# A nanobody against a Dabb family protein from Labrys

Target sequence: MIRHCVFLQFRNDIAEETIDELLADFALMKNIVPGLSAVVAGRNDSREGLDRGFRHGFIMDFDNEAAREAYLSHPARAALAERLLPCLDSGLDGVMVADFTL

Starting nanobody, numbered sequentially along the chain: QVQLVESGGGLVQPGGRLRLSCAASGFTSSSYLTQWYRQSPGTERELVAAILPGLGYIDYGDSVKGRFTISRDNAKTTVYLEMNSLKPEDTATYYCSAIRSYDEYWGRGTQVTVSS

The predicted pose of the binder on its target:
Amino acid sequence: MIRHCVFLQFRNDIAEETIDELLADFALMKNIVPGLSAVVAGRNDSREGLDRGFRHGFIMDFDNEAAREAYLSHPARAALAERLLPCLDSGLDGVMVADFTL
Amino acid sequence: QVQLVESGGGLVQPGGRLRLSCAASGFTSSSYLTQWYRQSPGTERELVAAILPGLGYIDYGDSVKGRFTISRDNAKTTVYLEMNSLKPEDTATYYCSAIRSYDEYWGRGTQVTVSS
């Protein structure tokens, strides 16, 4: 199993409703990509003061590497990425990704 | 509360056409995955079509590809299933479902009968 963790820093002028819509669409990828078995998306609610401005994110669990590749190459994911990128602070500097094999 | 209402079912001759509607109400967002399923007596429920317009996602079951078209009226939150070249094996109860985040909603179904 592969756990794909994505942390996001949105520009200050992006409405919370817009962020919520994007995260809900990322959650719907579970119903589109075979082998994407779980999605959790939402706000970073850590109280430790260590979020570095990354106040939102999502976590995806893939059954195997083939499922992760199917997601990364999926046209619906590409469409989401096109909507997401303009909303990020400083483009791709507003994305942090960590993948763990479990 | 979220509600899905199917309409447009009926009796039609082989080779005919029908248009099913799934009217959604109670959603706070227009971003939800809508699916059509069908079921005949004694069979398992079968995916017919799915749409999520915001992501450009449309999918069809193999048995209906090229004959059925799914679409959504963004202004009215209604999803349509255009059914052409209907066959007796398309006879079933057709159900609309919608998924938002982790919640799944179902309509009560509409009957389609294809017979001479």
């Amino acid at each position: 199993m592969i756990r794909h963790c994505v942390f996001l820093q949105f520009r200050n002028d992006i409405a919370e409703e817009t962020i919520d819509e994007l995260l809900a669409d990322f959650a719907l990828m579970k119903n589109i990509v075979p082998g994407l078995s779980a999605v959790v998306a939402g706000r970073n609610d850590s109280r430790e003061g260590l979020d570095r401005g990354f106040r939102h994110g999502f976590i995806m669990d893939f059954d195997n590497e083939a499922a992760r590749e199917a997601y990364l190459s999926h046209p619906a994911r590409a469409a989401l990425a096109e909507r997401l990128l303009p909303c990020l602070d400083s483009g791709l500097d507003g994305v942090m990704v960590a993948d763990f094999t479990l | 509360q979220v509600q899905l209402v199917e309409s447009g079912g009926g009796l039609v001759q082989p080779g005919g056409r029908l248009r099913l509607s799934c009217a959604a109400s109670g959603f706070t967002s227009s971003s939800y995955l809508t699916q059509w399923y069908r079921q005949s007596p004694g069979t398992e429920r079968e995916l017919v079509a799915a749409i999520l317009p915001g992501l450009g996602y449309i999918d069809y079951g193999d048995s209906v590809k090229g004959r059925f078209t799914i679409s959504r009226d963004n202004a009215k939150t209604t999803v349509y299933l255009e059914m052409n070249s209907l066959k007796p094996e398309d006879t079933a109860t057709y159900y609309c479902s919608a998924i938002r985040s982790y919640d799944e909603y179902w309509g009560r179904g509409t009957q389609v009968t294809v017979s001479s």

All structures and binding effects described here were computed rather than measured, so however plausible they seem, they remain predictions.

## The aromatic residues and their loop neighbors

The first mutant combined Tyr57Trp in CDR2 with Arg100Lys in CDR3, and predicted target engagement fell far below that of the starting design, which served as the reference. The binder's Tyr57 had rested against target Ile32 and His74, whereas Arg100 only grazed Glu21, Ala24 and Leu28. The mutant could not be placed reliably on the target, perhaps because the larger indole did not fit where the tyrosine had lain.

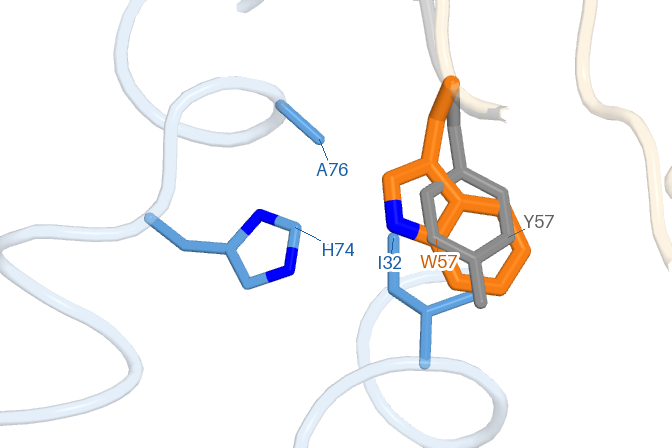
Tyr57Trp beside target Ile32, His74 and Ala76, with the old side chain in gray, the new one in orange and target residues in blue. Here and below, any dashes link polar atoms that lie close in one sampled model; the text counts only contacts that most of the models share.

Tyr32Leu, Leu55Asn and Tyr102Leu, one in each CDR, likely disfavored complex formation strongly. Tyr32 had only brushed target Leu28, but Leu55 had lain against Asp25, Ala76 and Leu80, and Tyr102 had covered Ala27 while hydrogen bonding to the Val39 backbone. No dependable binding mode emerged. Asparagine is a polar substitute for a nonpolar contact, and leucine has no hydroxyl to offer a backbone, so either could have been costly.

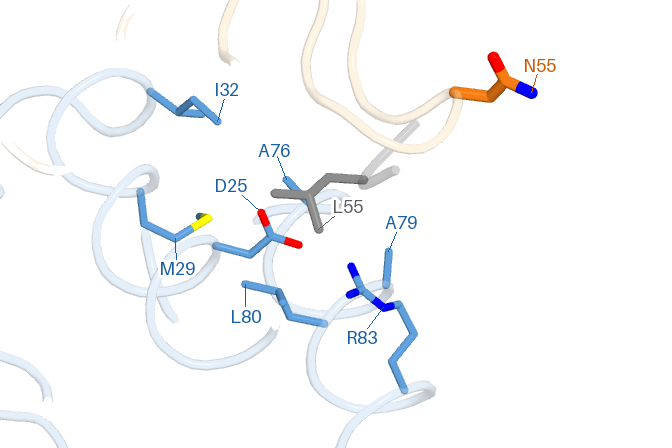
Leu55Asn, overlaid on the reference pose, near target Asp25, Ala76 and Leu80.

According to the prediction, Leu55Phe, Tyr57Asp and Ser101Ala made the binder much worse at holding the target. Its position became uncertain. Ser101, in CDR3, had scarcely reached target Ala24 and Leu28, so I suspected the CDR2 changes, particularly a carboxylate taking the place of the ring that had lain on target Ile32.

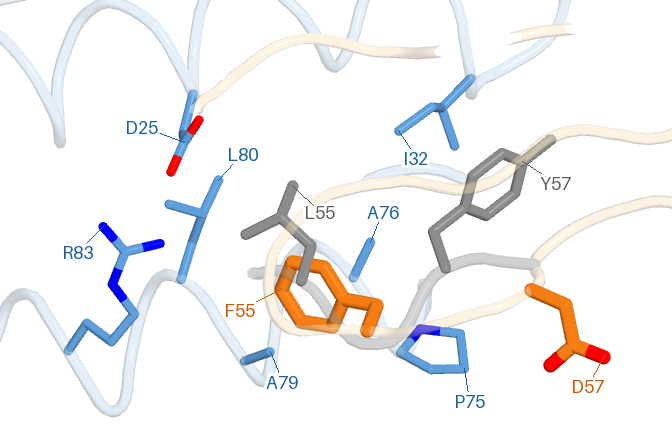
Leu55Phe and Tyr57Asp, overlaid on the reference pose, near target Asp25, Ile32, Ala76 and Leu80.

With Leu33Ile, Ser101Tyr and Tyr102Val, modelled binding dropped steeply. Leu33, in CDR1, had leaned on target Asn31, and isoleucine shifts the branch point toward the backbone. Valine at binder position 102 could neither match the tyrosine's reach nor make its hydrogen bond. With no trustworthy complex to inspect, I could not separate these effects from the added bulk at 101.

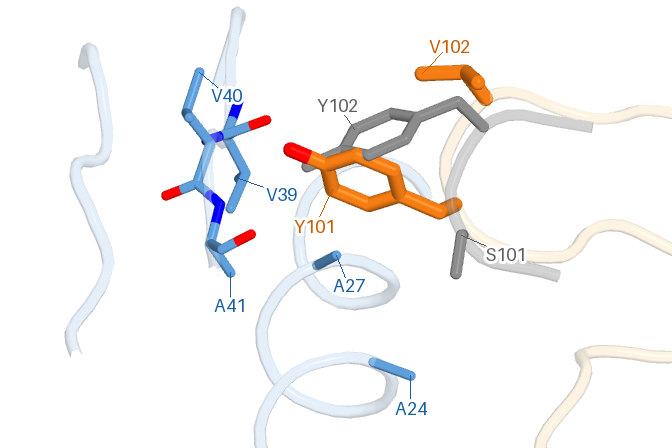
Ser101Tyr and Tyr102Val, overlaid on the reference pose, near target Ala24, Ala27 and Val39.

Leu33Tyr with Tyr102Arg made for a far worse predicted binder. Again the positions that had met target Asn31 and Ala27 changed together, and again no orientation was convincing. A ring may have crowded the first site, while a flexible, charged arginine may have covered the target's alanine poorly.

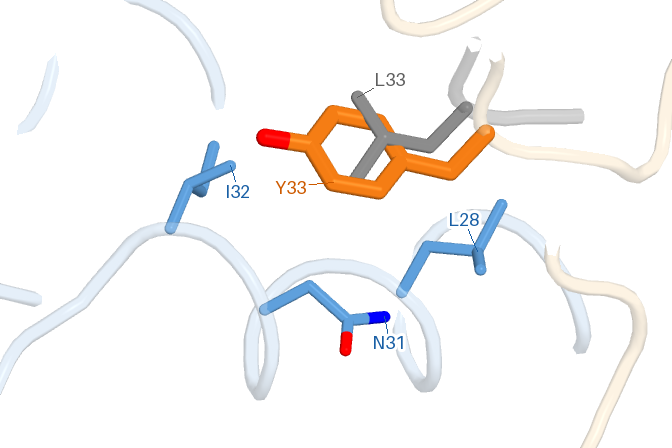
Leu33Tyr near target Leu28, Asn31 and Ile32.

## CDR1 and CDR2 against the target helices

Computed target engagement was greatly reduced by Ser29Thr and Leu55Lys. Ser29, in CDR1, had hydrogen bonded to target Glu21, something threonine could in principle also do. Lysine was the more drastic replacement, bringing a charge to the leucine's site by target Ala76 and Leu80. A salt bridge to nearby Asp25 was conceivable, but the prediction gave no reliable complex to support one.

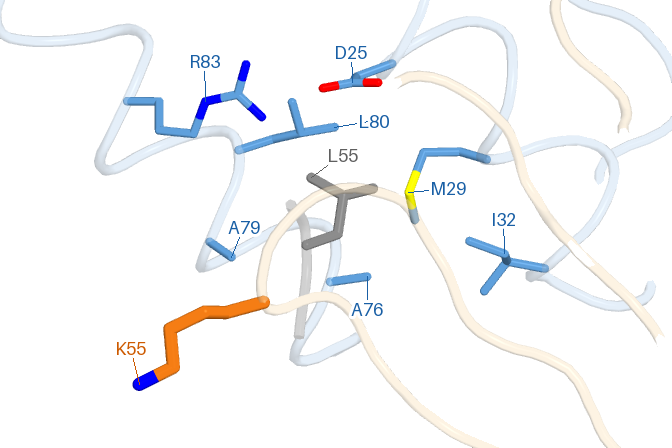
Leu55Lys, overlaid on the reference pose, near target Asp25, Ala76 and Leu80.

Ser29Arg, Gly54Leu and Leu55Met probably weighed heavily against complex formation. Gly54, in CDR2, had only skimmed target Arg83, and the other two positions had engaged Glu21 and the patch around Leu80. Although methionine kept position 55 nonpolar, the binder found no clear seat. The much larger side chains at 29 and 54 may have left too little room.

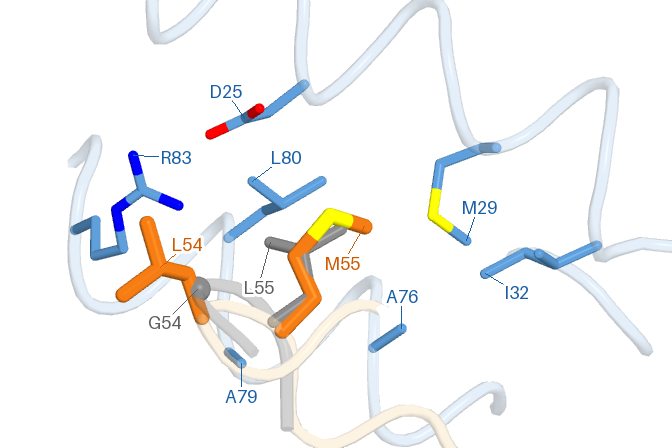
Leu55Met and Gly54Leu near target Asp25, Leu80 and Arg83.

The model judged a mutant carrying Leu55Phe and Tyr57Ile much less able to hold the target. Both replacements were hydrophobic, yet the arrangement that had put Leu55 on target Leu80 and Tyr57 on target Ile32 gave way to an uncertain one. This suggested that the CDR2 contacts depended on shape as well as hydrophobicity.

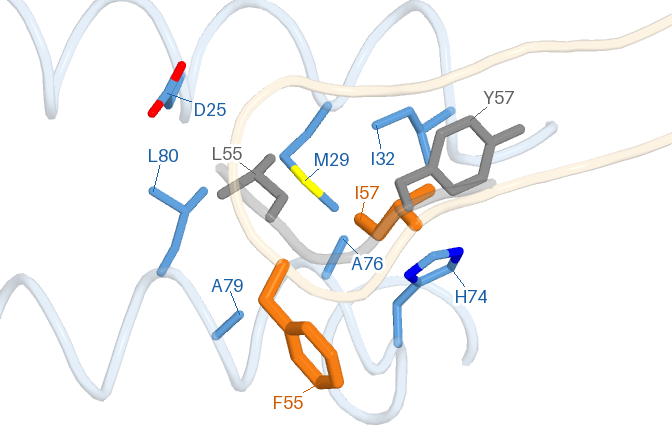
Leu55Phe and Tyr57Ile, overlaid on the reference pose, near target Ile32, His74, Ala76 and Leu80.

## The margins of the contact surface

With Ser30Thr in CDR1 and Asp103Arg in CDR3, modelled binding held about steady, and the reference was kept. Neither position had a persistent contact with the target before or after, which probably explained why even a charge reversal was tolerated. The binder's Leu55 came away from target Asp25 at no evident cost.

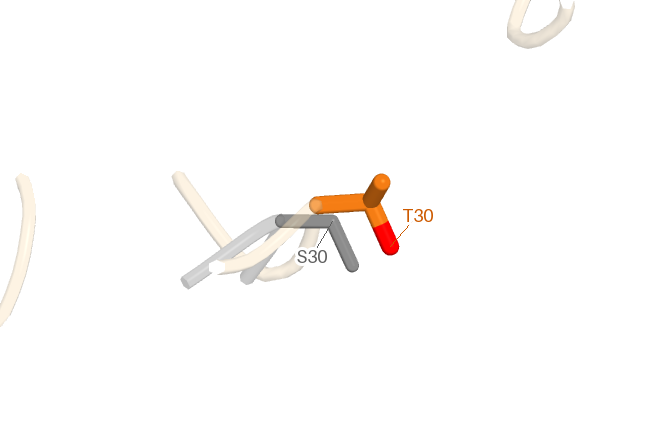
Ser30Thr, with no target residue close enough to be drawn.

Gly54Ser with Ser101Ala gave a better predicted binder, and this mutant became the reference. Ser54 still skimmed target Arg83 and now also reached Asp25, polar neighbors that suit a hydroxyl. Ala101 settled against target Ala24, which the serine had only grazed, a reasonable match of methyl groups. Either replacement could have supplied the gain.

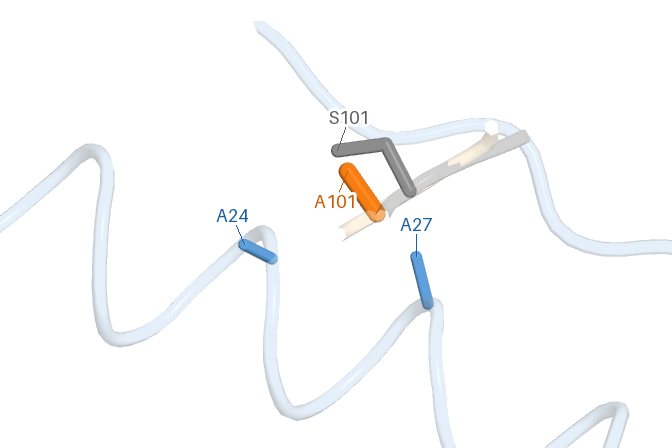
Ser101Ala beside target Ala24 and Ala27.

## Position 54 and its surroundings

For Ser29Tyr, Ser54Arg and Tyr57Pro, predicted engagement was sharply reduced relative to the new reference. No credible complex formed in the calculation. Bulky side chains had replaced the serine bonded to target Glu21 and the serine beside target Arg83, where another positive charge might be repelled. Proline also removed the ring from target Ile32 and could have distorted CDR2.

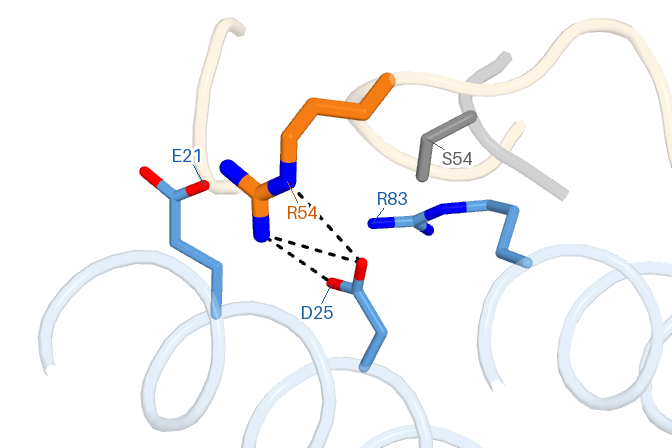
Ser54Arg near target Glu21, Asp25 and Arg83.

Leu52Ser, Ser54Gly and Arg100Tyr were expected to disfavor the complex strongly. Leu52, in CDR2, had pressed on target Leu28, which Arg100 only brushed, and the mutant's placement was unresolved. Glycine at 54 had been compatible with the starting pose, so a likelier cause was the exchange of a leucine-to-leucine contact for a small polar side chain.

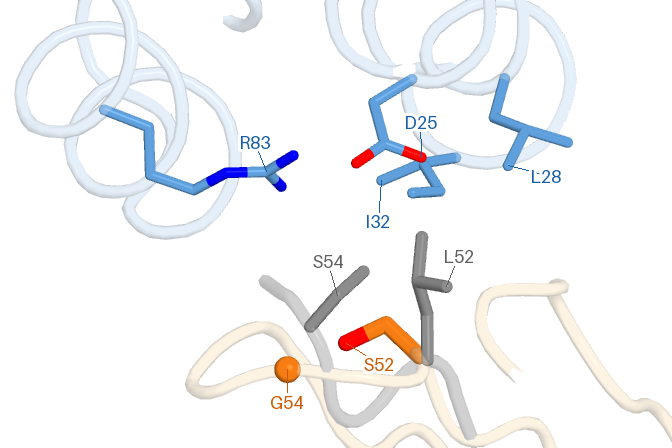
Leu52Ser and Ser54Gly, overlaid on the reference pose, near target Asp25, Leu28 and Arg83.

## CDR3 along the helix bearing Asp20

By the prediction, Ser30Asp and Ala101Tyr made the binder better at holding the target, and both were carried into the new reference. Alanine had rested only on target Ala24, whereas Tyr101 spread across Asp20, Leu23, Ala24 and Ala27 and hydrogen bonded to Asp20, including its backbone. The binder's Arg100 gained a salt bridge to Asp20 and packing on Ala24, although Ser31 lost its hydrogen bond to target Asp25 and Tyr102 left Ala27.

Asp30, previously a serine with no lasting contact, only grazed target Glu21, so the tyrosine seemed the likelier source of the gain. Its presence in the earlier mutant with Leu33Ile and Tyr102Val suggested that those partners had caused that loss.

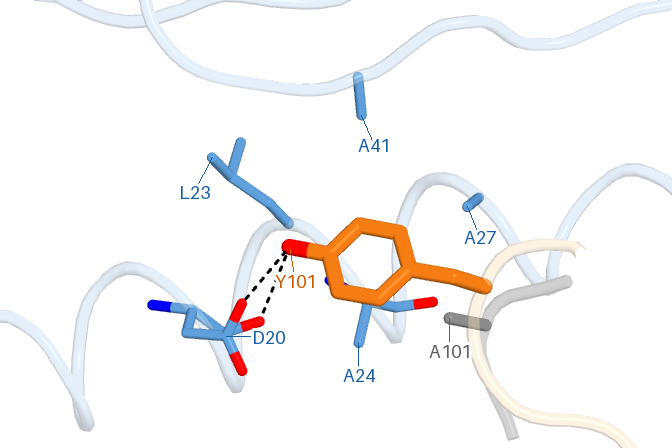
Ala101Tyr beside target Asp20, Leu23, Ala24 and Ala27.

Ile99Leu and Tyr101Asn, both in CDR3, sent modelled binding down a long way. Ile99 had sat firmly on target Leu28, but leucine only skirted Leu28 and Asn31. Asn101 kept just a faint contact with Ala24, giving up the tyrosine's packing and hydrogen bonds, and the Arg100 salt bridge went too. The binder's Ser31 regained target Asp25, apparently too little to offset a looser CDR3.

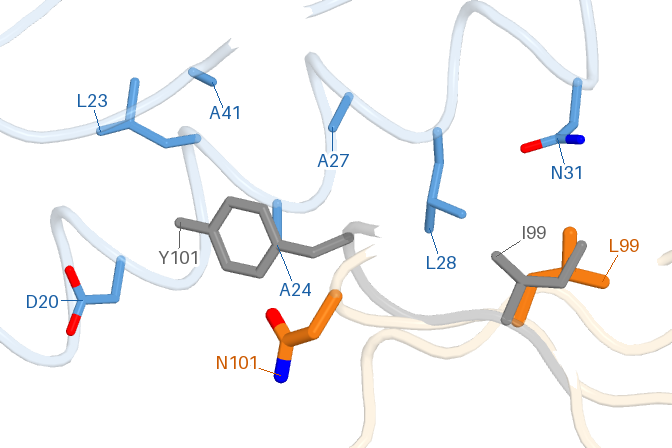
Tyr101Asn and Ile99Leu near target Asp20, Ala24, Leu28 and Asn31.

## The contacts at Leu28 and Ala24

Thr34Met, Leu52Ile and Arg100Tyr yielded a better binder in the model, and all three entered the reference. Position 34, in CDR1, stayed clear of the target, and Ile52 lay on target Leu28 as leucine had. Tyr100 made no lasting contact, forfeiting the arginine's salt bridge to Asp20 and its packing on Ala24. Tyr101 also lost its hydrogen bonds to Asp20, and Leu33 its contact with Leu28.

In return, the binder's Ser29 packed against target Glu21, Ser31 hydrogen bonded to Asp25, and Tyr102 bonded to the Ala24 backbone. The binder seemed to have reseated, but the contacts did not reveal which replacement helped. That Tyr100 was tolerated here strengthened the earlier suspicion of Leu52Ser.

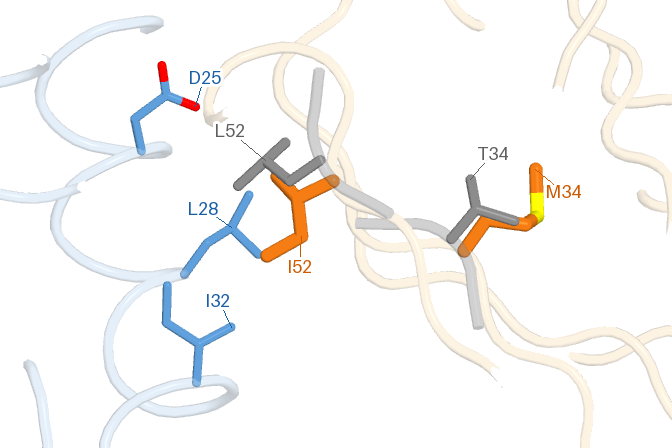
Leu52Ile and Thr34Met, with target Asp25, Leu28 and Ile32.

Predicted engagement with Ile52Leu, Tyr101Asp and Tyr102Arg was far below that of the reference. Leu52 still met target Leu28, but Asp101 made no lasting contact where tyrosine had lain on target Asp20, plausibly because like charges repel. Arg102 reached the backbone of Ala41, on a target strand, in place of the tyrosine's packing on Ala24 and Ala27 and its bond to the Ala24 backbone. The binder's Ser29 also lost its hydrogen bond to Glu21. New packing by Leu33 on target Ile32 and Ile99 on Asn31 evidently did not compensate.

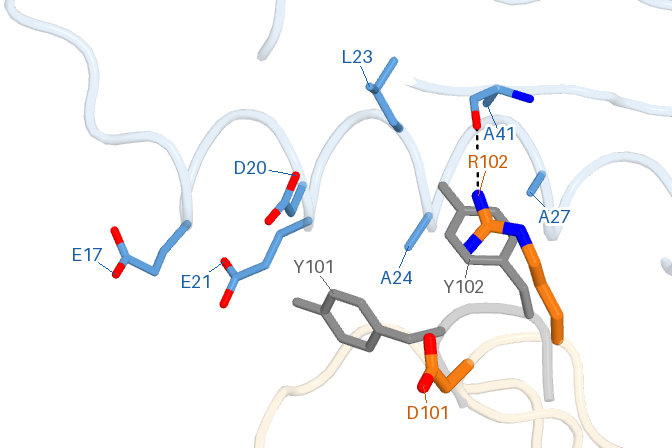
Tyr102Arg and Tyr101Asp near target Asp20, Ala24, Ala27 and Ala41.

## What the target wanted from a binder

The best design was the mutant that introduced Thr34Met, Leu52Ile and Arg100Tyr, retaining Ser30Asp, Gly54Ser and Tyr101 from earlier steps. Its predicted binding was far better than that of the starting nanobody, and its interface was modelled with confidence.

Final sequence: QVQLVESGGGLVQPGGRLRLSCAASGFTSDSYLMQWYRQSPGTERELVAAIIPSLGYIDYGDSVKGRFTISRDNAKTTVYLEMNSLKPEDTATYYCSAIYYYDEYWGRGTQVTVSS

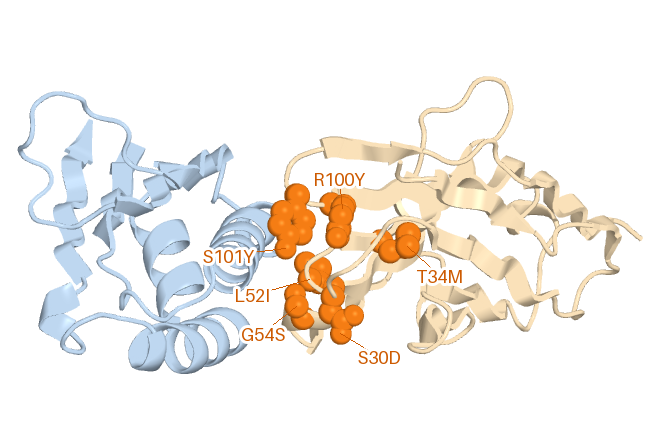
The final complex, with the target in pale blue, the binder in pale orange and side chains that differ from the start as orange spheres.

The predictions favored branched nonpolar side chains on the target's helical face: Ile52 and Ile99 on target Leu28, Leu55 on Leu80 and Asp25, and Leu33 against Asn31. They favored tyrosines alongside these, with Tyr57 on target Ile32, Tyr101 on Asp20, and Tyr102 over Ala24 and Ala27, where it also bonded to the Ala24 backbone.

Small hydroxyl residues suited the target's acidic side chains. The binder's Ser29 hydrogen bonded to Glu21, and Ser31 and Ser54 to Asp25, while the Ser54 backbone also bonded to target Arg83. A salt bridge to Asp20 was dispensable, and binder positions 30 and 103 tolerated changes in charge.

The predictions argued against bulk at binder positions 29 and 54, serine at 52, and asparagine or aspartate at 101. Every mutant that replaced Leu33, Leu55, Tyr57 or Tyr102 was also predicted to bind much worse. Because replacements always came in groups, these cautions remained inferences, but they consistently favored preserving the shape of the nonpolar and aromatic contacts.